Target, an ArnR1-like winged helix-turn-helix protein from Sulfolobaceae: MALFNKRKRDKYDIYHDILKACKNNVGGINKTRLMYSANLTFEVANKYLPLLEKCGLIIRKDNLYFITNKGEEVLQKLTRFKEIKGEMKEIVEKLKEELPH

Starting antibody Fv: VH: QVQLQESGPGLVKPSETLSLTCTVSGGSNTEDYQWYGWIRQPPGKGLEWIGSINQNEYTYYNPSLKSRVTISVDTSKNQFSLKMNSMTAADTAVYYCARKDDNDYIKDDEPQVRLRDYWGQGTLVTVSS VL: QSALTQPPSVSGAPGQRVAISCTGSSADDDDFGVVHWYQQLPRTAPKLLIYGNEYRASGVPDRFSGSQSGTSASLVITGLQPEDEADYFCQSFDVDEDARVFGTGTKVTVL

Predicted complex (target, then binder):
Amino acid sequence: MALFNKRKRDKYDIYHDILKACKNNVGGINKTRLMYSANLTFEVANKYLPLLEKCGLIIRKDNLYFITNKGEEVLQKLTRFKEIKGEMKEIVEKLKEELPH
Amino acid sequence: QVQLQESGPGLVKPSETLSLTCTVSGGSNTEDYQWYGWIRQPPGKGLEWIGSINQNEYTYYNPSLKSRVTISVDTSKNQFSLKMNSMTAADTAVYYCARKDDNDYIKDDEPQVRLRDYWGQGTLVTVSS
Amino acid sequence: QSALTQPPSVSGAPGQRVAISCTGSSADDDDFGVVHWYQQLPRTAPKLLIYGNEYRASGVPDRFSGSQSGTSASLVITGLQPEDEADYFCQSFDVDEDARVFGTGTKVTVL
Repeated sequence: MALFNKRKRDKYDIYHDILKACKNNVGGINKTRLMYSANLTFEVANKYLPLLEKCGLIIRKDNLYFITNKGEEVLQKLTRFKEIKGEMKEIVEKLKEELPH
Repeated sequence: QVQLQESGPGLVKPSETLSLTCTVSGGSNTEDYQWYGWIRQPPGKGLEWIGSINQNEYTYYNPSLKSRVTISVDTSKNQFSLKMNSMTAADTAVYYCARKDDNDYIKDDEPQVRLRDYWGQGTLVTVSS
Repeated sequence: QSALTQPPSVSGAPGQRVAISCTGSSADDDDFGVVHWYQQLPRTAPKLLIYGNEYRASGVPDRFSGSQSGTSASLVITGLQPEDEADYFCQSFDVDEDARVFGTGTKVTVL
């Protein structure tokens, strides 16, 4: 697990953002628009979009990306995971205030 | 034509903060998906990426510089900026700003993203007492 | 983060073929990832030449080509011309660390 004291996304955050962007666009989303919505660089998109397609979480049809039913189930889990990470960060910050260095 | 121009001081004292601005002119900035970056090159040496920021203010920083670098964007002024704290002689370099545009491009049944870049001319920043 | 190693220089006569290697120390394709190539003409800013291992940027002649295999990438210039005399840098992006790393640079000399 990456350190919580940086604002860098881990791969689960990236998966979440991609699936969320696709879900928010029921009629499909093109690659450039998806990259903008999920804050992907060229390199990040080219790594993760094929992986999510291979796992059946998104599909590509007529140059548009769509979330699948499996993708929606995984998105719910990723959303919960993101919430849990946020709660953990809050606890860590409180402990830093109350405990010695 | 899209043009980028760096502006800021050419001389910085050791331990001081470098502040540079890049002004972008000659293009539309509302419909494109854009990344703004800072790159430096010590005289006679290679290129070092400092960091990048997009229109949503999402940032990437060079891990070796991250603790002392801040990049920001001001879309109302078509500008983005670099602040680098605690400058030393090792930071003497030509500093470039750059913009990368991401556009959809379809080639032979495969969607692709076509990258296009624009660079400023660079500005020499010397760190000297 | 591993440095990207390039030969310091390569040379060729007009019309010849030159190749520039870019090698990393990564044991995993994810670490080396996608490679870009930049051309820097004398006293000018760098310019994107090849992106995504193999795609030419706008306006780049087809005598420039790129490829990648494992932890090594290559830029090939065929039909070498005097205006190709420049410094060439590879760049990779470590997706896990969100880090861009330029190669050490290669000076191409046209004889």

The site centres on target K31 to K47, where two helices flank the N39–T41 loop, and extends to K6, K8 and R9 near the N-terminus. The heavy chain covers the first helix and the loop, the light chain faces E43 to K47, and both meet at target F42. Residues are numbered sequentially along each chain. All structures and outcomes here are computed, and no affinity has been measured.

## Heavy-chain N54Y

Heavy-chain N54Y is predicted to be severely damaging relative to the starting design, the initial incumbent. The CDR-H2 asparagine hydrogen-bonds to target N39, whereas the tyrosine variant cannot be placed reliably on the target. A large ring probably does not fit where a short amide does.

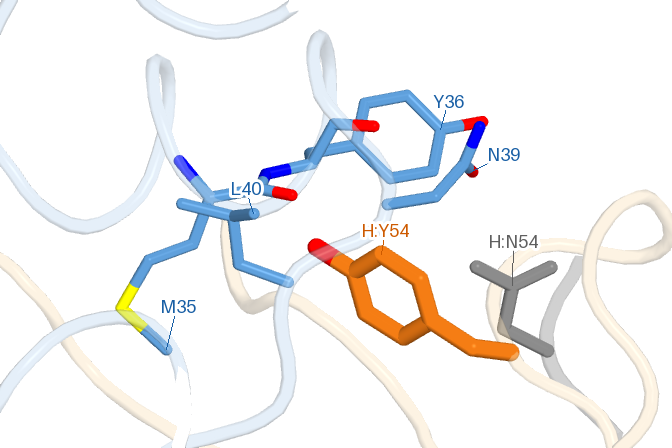
Heavy-chain N54Y overlaid on the earlier pose near target Y36 and N39, with the old side chain gray, the new one orange and target residues blue. These views use one predicted model apiece and draw its polar contacts as dashes; the description keeps to bonds found in a majority of the models.

## Heavy-chain Y33K

With heavy-chain Y33K, predicted binding is far weaker. The CDR-H1 tyrosine rests against target Y36, and lysine leaves the complex without a dependable pose. Trading a flat ring for a flexible, charged chain likely removes a well-fitted surface.

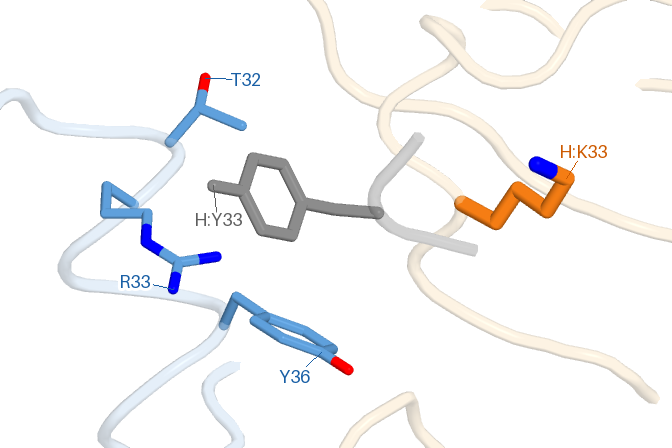
Heavy-chain Y33K overlaid on the earlier pose, beside target T32, R33 and Y36.

## Light-chain D98E

Light-chain D98E is predicted to be advantageous and becomes the incumbent. In CDR-L3, aspartate lies against target K8, while glutamate forms a salt bridge with R9. The extra methylene plausibly gives the acid more reach into this basic patch. Elsewhere, heavy-chain E110 pairs with target R60 and light-chain F93 meets target T41.

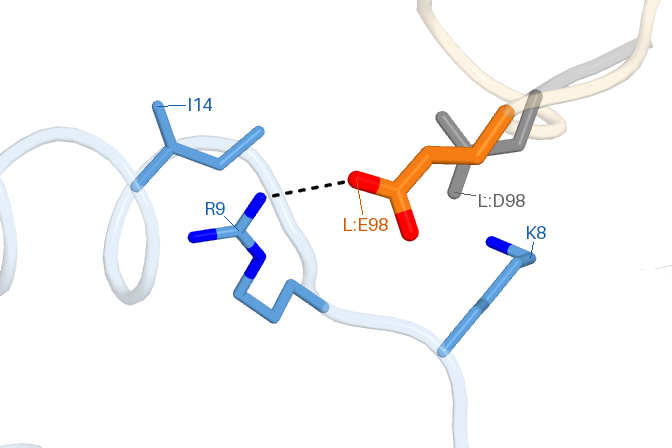
Light-chain D98E with target K8, R9 and I14.

## Light-chain V95Y

Predicted affinity is higher with light-chain V95Y, which joins D98E in the incumbent. This CDR-L3 valine touches target K47 and Y48, whereas tyrosine spans E43 and K47. Its ring may suit the aliphatic stems of these charged residues. Heavy-chain P111 also reaches target N63, while heavy-chain Y61 leaves target K6.

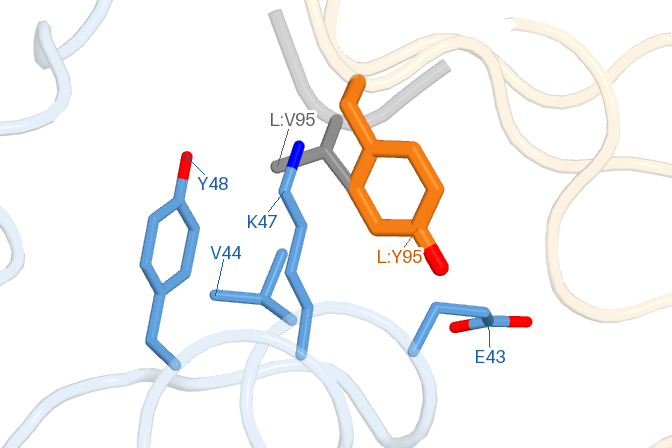
Light-chain V95Y with target E43, V44, K47 and Y48.

## Heavy-chain P111L

Heavy-chain P111L is predicted to be tolerated, without a gain that would displace the incumbent. The CDR-H3 proline contacts target K31, R60 and N63, and leucine keeps K31 and N63. Neither the proline ring nor its contact with R60 appears essential.

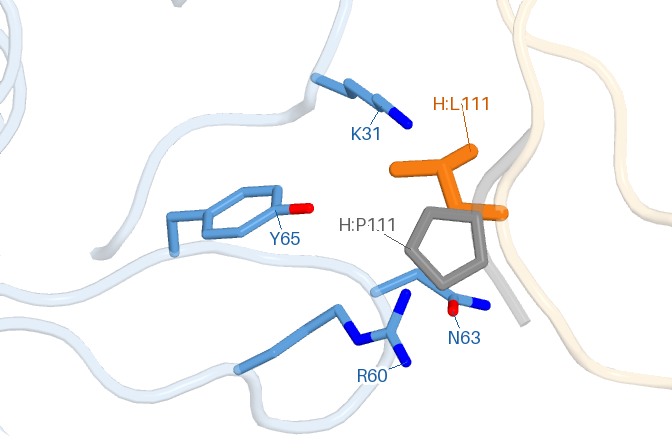
Heavy-chain P111L with target K31, R60, N63 and Y65.

## Heavy-chain Y58V

Heavy-chain Y58V is expected to hurt greatly. The CDR-H2 tyrosine hydrogen-bonds to target R9 and lies against both R9 and N39. Valine retains only N39, presumably because it has neither the reach nor the hydroxyl to engage the arginine. New contacts from heavy-chain Y61 and V69 to target K6 do not compensate.

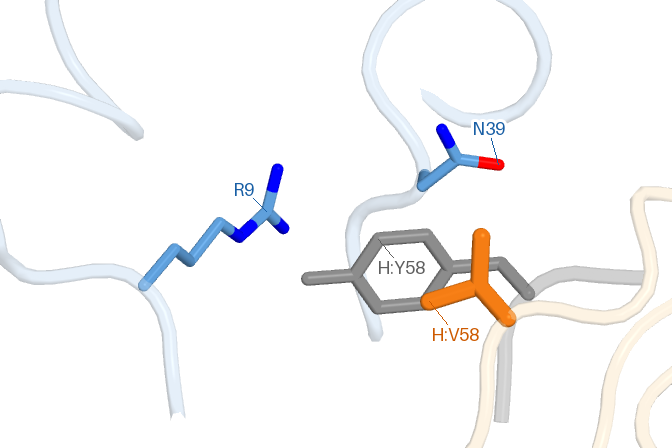
Heavy-chain Y58V with target R9 and N39.

## Light-chain F93I

Predicted binding is much weaker with light-chain F93I. The CDR-L3 phenylalanine covers target T41, E43 and V44, but isoleucine reaches only E43. Hydrophobicity alone seems insufficient without the breadth of the ring. The decline comes despite new hydrogen bonds from heavy-chain Y60 to the target N39 backbone and from heavy-chain D104 to target N30.

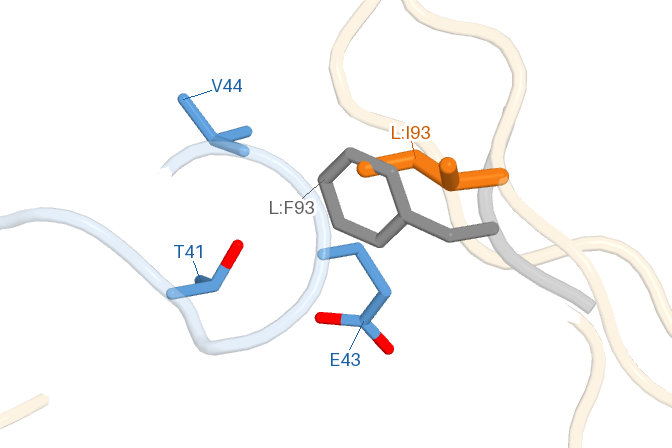
Light-chain F93I with target T41, E43 and V44.

## Heavy-chain D32L+N54Q+L115M, light-chain V34P

Combining heavy-chain D32L+N54Q+L115M with light-chain V34P is predicted to be highly damaging. In the incumbent, heavy-chain D32 grazes target T32, N54 hydrogen-bonds to target N39, and L115 rests on target F42. Light-chain V34 contacts target F42 and E43. The variant has no reliable pose. Glutamine could overshoot the asparagine's hydrogen bond, or proline could distort CDR-L1, but no single change can be blamed.

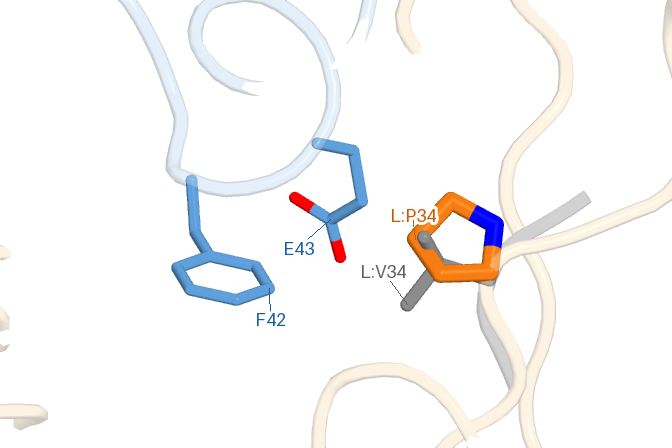
Light-chain V34P with target F42 and E43.

## Light-chain R100Y

For light-chain R100Y, predicted affinity is essentially unchanged, and the incumbent stays. The CDR-L3 arginine forms a salt bridge with target E43. Tyrosine instead hydrogen-bonds to that glutamate and lies against it, while heavy-chain D104 gains a hydrogen bond to target N30. A neutral donor can apparently stand in for the positive charge.

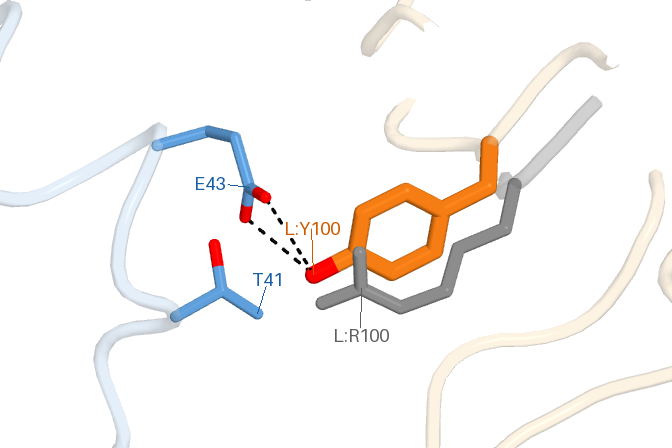
Light-chain R100Y with target T41 and E43.

## Heavy-chain Y33W

Heavy-chain Y33W makes predicted binding far weaker. In the current incumbent, tyrosine nestles among target M35, Y36 and L40, hydrogen-bonding to the backbone of M35 and L40. Tryptophan contacts M35, Y36 and N39 and keeps the L40 bond, but loses the bond to M35. Taken with the lysine variant, this suggests that tyrosine's particular shape and hydroxyl matter.

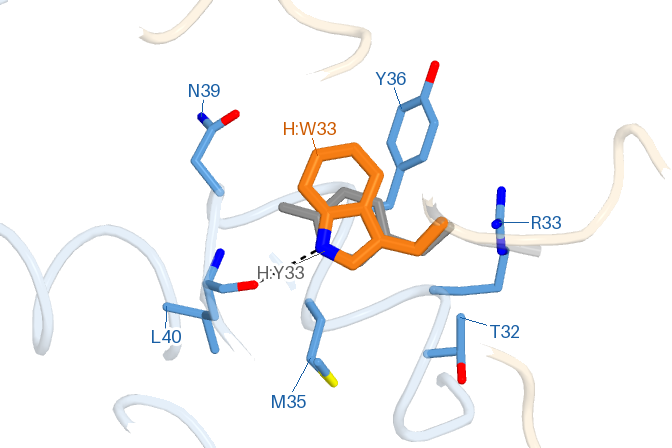
Heavy-chain Y33W with target M35, Y36, N39 and L40.

## Light-chain G52N

Light-chain G52N is expected to hurt. The CDR-L2 glycine only brushes target F42. Asparagine makes fuller contact, but neighbouring light-chain Y51 loses its own contact with F42. The added side chain may crowd out a better aromatic partner.

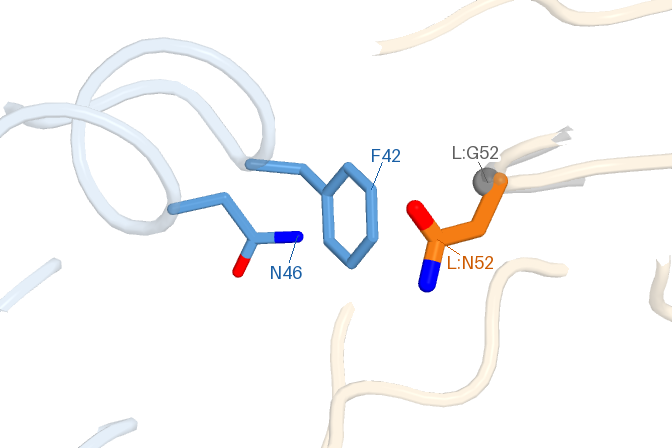
Light-chain G52N with target F42 and N46.

## Light-chain H36L

Predicted affinity is much lower with light-chain H36L. The CDR-L1 histidine sits against target F42 and hydrogen-bonds to E43. Leucine merely touches E43, which likely puts a nonpolar group beside a carboxylate that needs a donor. Heavy-chain K66 and P111 also lose contacts with target K6 and N63, respectively.

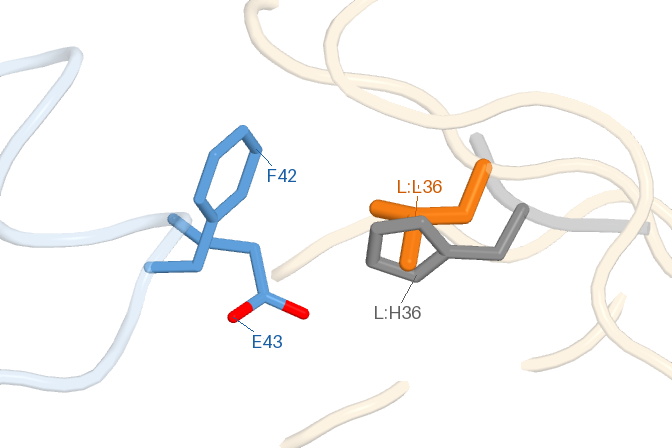
Light-chain H36L with target F42 and E43.

## Heavy-chain E110G+P111L, light-chain Y95V+R100Y

Heavy-chain E110G+P111L together with light-chain Y95V+R100Y is expected to hurt badly. On the heavy chain, G110 gives up the salt bridge to target R60, and L111 only skims target K31, R60 and Y65. On the light chain, V95 keeps target K47 but loses E43, while Y100 hydrogen-bonds to E43. P111L and R100Y are each tolerated alone, so suspicion falls on undoing the favorable tyrosine at 95 and on E110G, which may also loosen CDR-H3. Their shares cannot be separated.

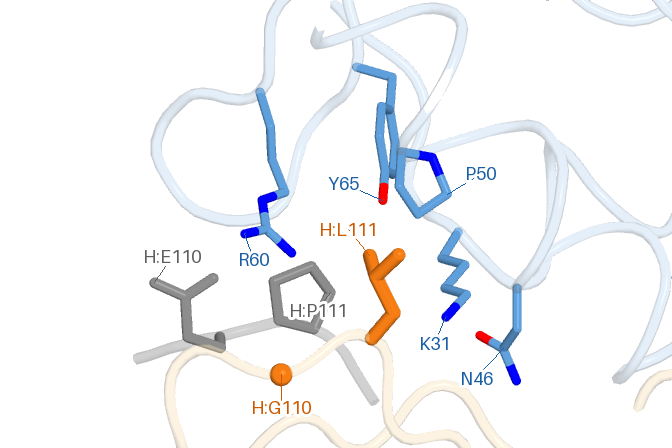
Heavy-chain E110G+P111L near target K31, R60 and Y65, with the old binder overlaid on the new pose.

## Light-chain F93V

Light-chain F93V is predicted to be strongly damaging. Like isoleucine, valine keeps target E43 but loses T41 and V44. Added hydrogen bonds elsewhere, including one from the light-chain D30 backbone to target K47, do not rescue it. Both branched replacements point to a need for a broad, flat side chain.

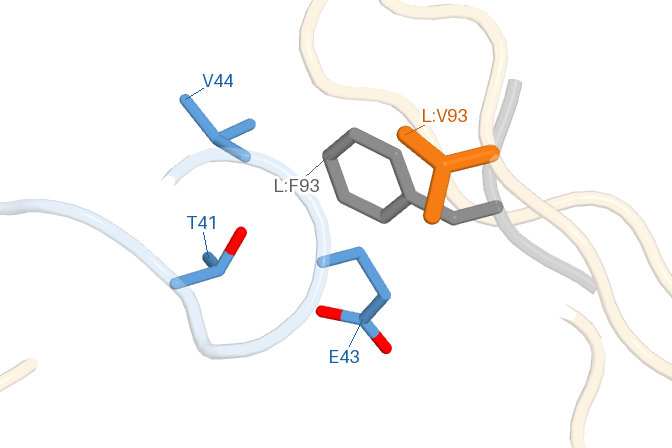
Light-chain F93V with target T41, E43 and V44.

## Heavy-chain W35Y

With heavy-chain W35Y, predicted binding is weaker. The CDR-H1 tryptophan rests on target T41. Tyrosine keeps that contact and adds hydrogen bonds to the backbone of L40 and T41, but heavy-chain Y33 loses its bonds to the target M35 and L40 backbone. The two tyrosines may compete for the same stretch, so the new bonds come at a neighbour's expense.

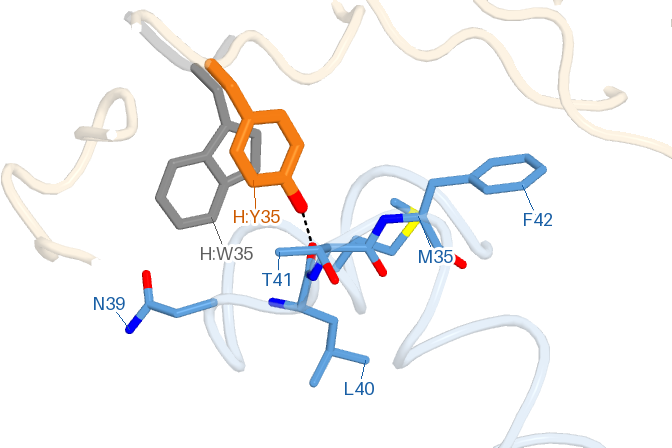
Heavy-chain W35Y with target M35, L40, T41 and F42.

## Heavy-chain N103S+P111L+L115I, light-chain R100Y

Heavy-chain N103S+P111L+L115I with light-chain R100Y is predicted to be advantageous, and all four changes enter the incumbent. In CDR-H3, S103 grazes target T32 as asparagine does, L111 keeps target K31 and N63 but not R60, and I115 preserves the contact with target F42. Light-chain Y100 replaces the salt bridge to target E43 with a hydrogen bond and ring contact.

Nearby, heavy-chain D104 gains side-by-side contact with target K31 and a hydrogen bond to its backbone. Heavy-chain V113 reaches target T32, while heavy-chain D102 leaves target M35. CDR-H3 may be settling more snugly against this helix. P111L and R100Y are neutral alone, and N103S and L115I are never isolated, so the credit belongs to the combination.

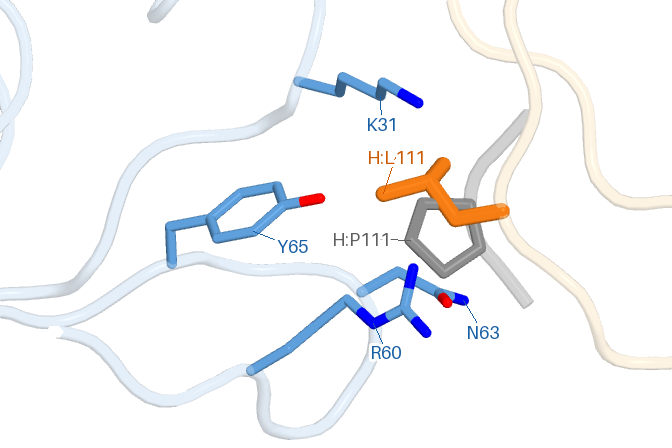
Heavy-chain P111L with target K31, R60, N63 and Y65.

## The resulting design

The best design overall carries heavy-chain N103S+P111L+L115I and light-chain V95Y+D98E+R100Y. Its predicted binding is far stronger than that of the start, and its interface is modelled with confidence.

Final sequence: VH: QVQLQESGPGLVKPSETLSLTCTVSGGSNTEDYQWYGWIRQPPGKGLEWIGSINQNEYTYYNPSLKSRVTISVDTSKNQFSLKMNSMTAADTAVYYCARKDDSDYIKDDELQVRIRDYWGQGTLVTVSS VL: QSALTQPPSVSGAPGQRVAISCTGSSADDDDFGVVHWYQQLPRTAPKLLIYGNEYRASGVPDRFSGSQSGTSASLVITGLQPEDEADYFCQSFDYDEEAYVFGTGTKVTVL

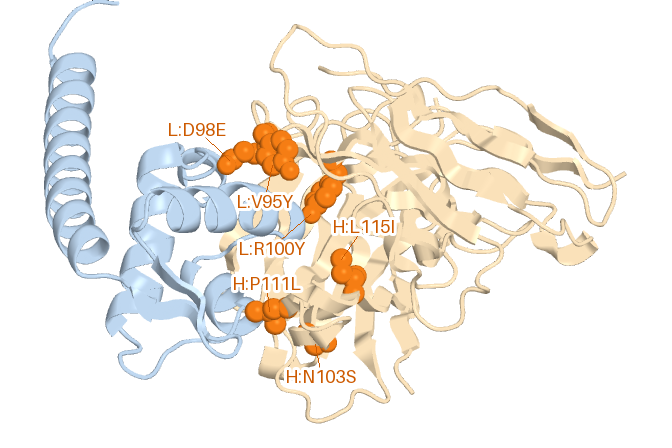
The final complex, with the target pale blue, the binder pale orange and side chains that differ from the start as orange spheres.

## What the target wants

Along target M35 to T41, the predictions favor closely fitted aromatics and a short amide. Heavy-chain Y33 bonds to the target backbone, W35 covers target T41, N54 bonds to target N39, and Y58 links target N39 with R9. Every replacement tried at these positions lowers predicted affinity, even swaps between aromatics.

Around target F42 and E43, they favor nonpolar cover for the ring and donors for the acid. Light-chain H36 supplies both, and light-chain 100 accepts arginine or tyrosine. Light-chain 93 does best with phenylalanine, 95 prefers tyrosine to valine, and 52 is better left as glycine.

Near target K8 and R9, glutamate is favored over aspartate at light-chain 98, although in the final model it lies against K8 without the R9 salt bridge. CDR-H3 has some latitude, accepting proline or leucine at heavy-chain 111, and leucine or isoleucine at 115 in the combination tried.

The predictions argue against shrinking the central aromatics, removing histidine from beside target E43, and adding a contact that displaces a neighbour's.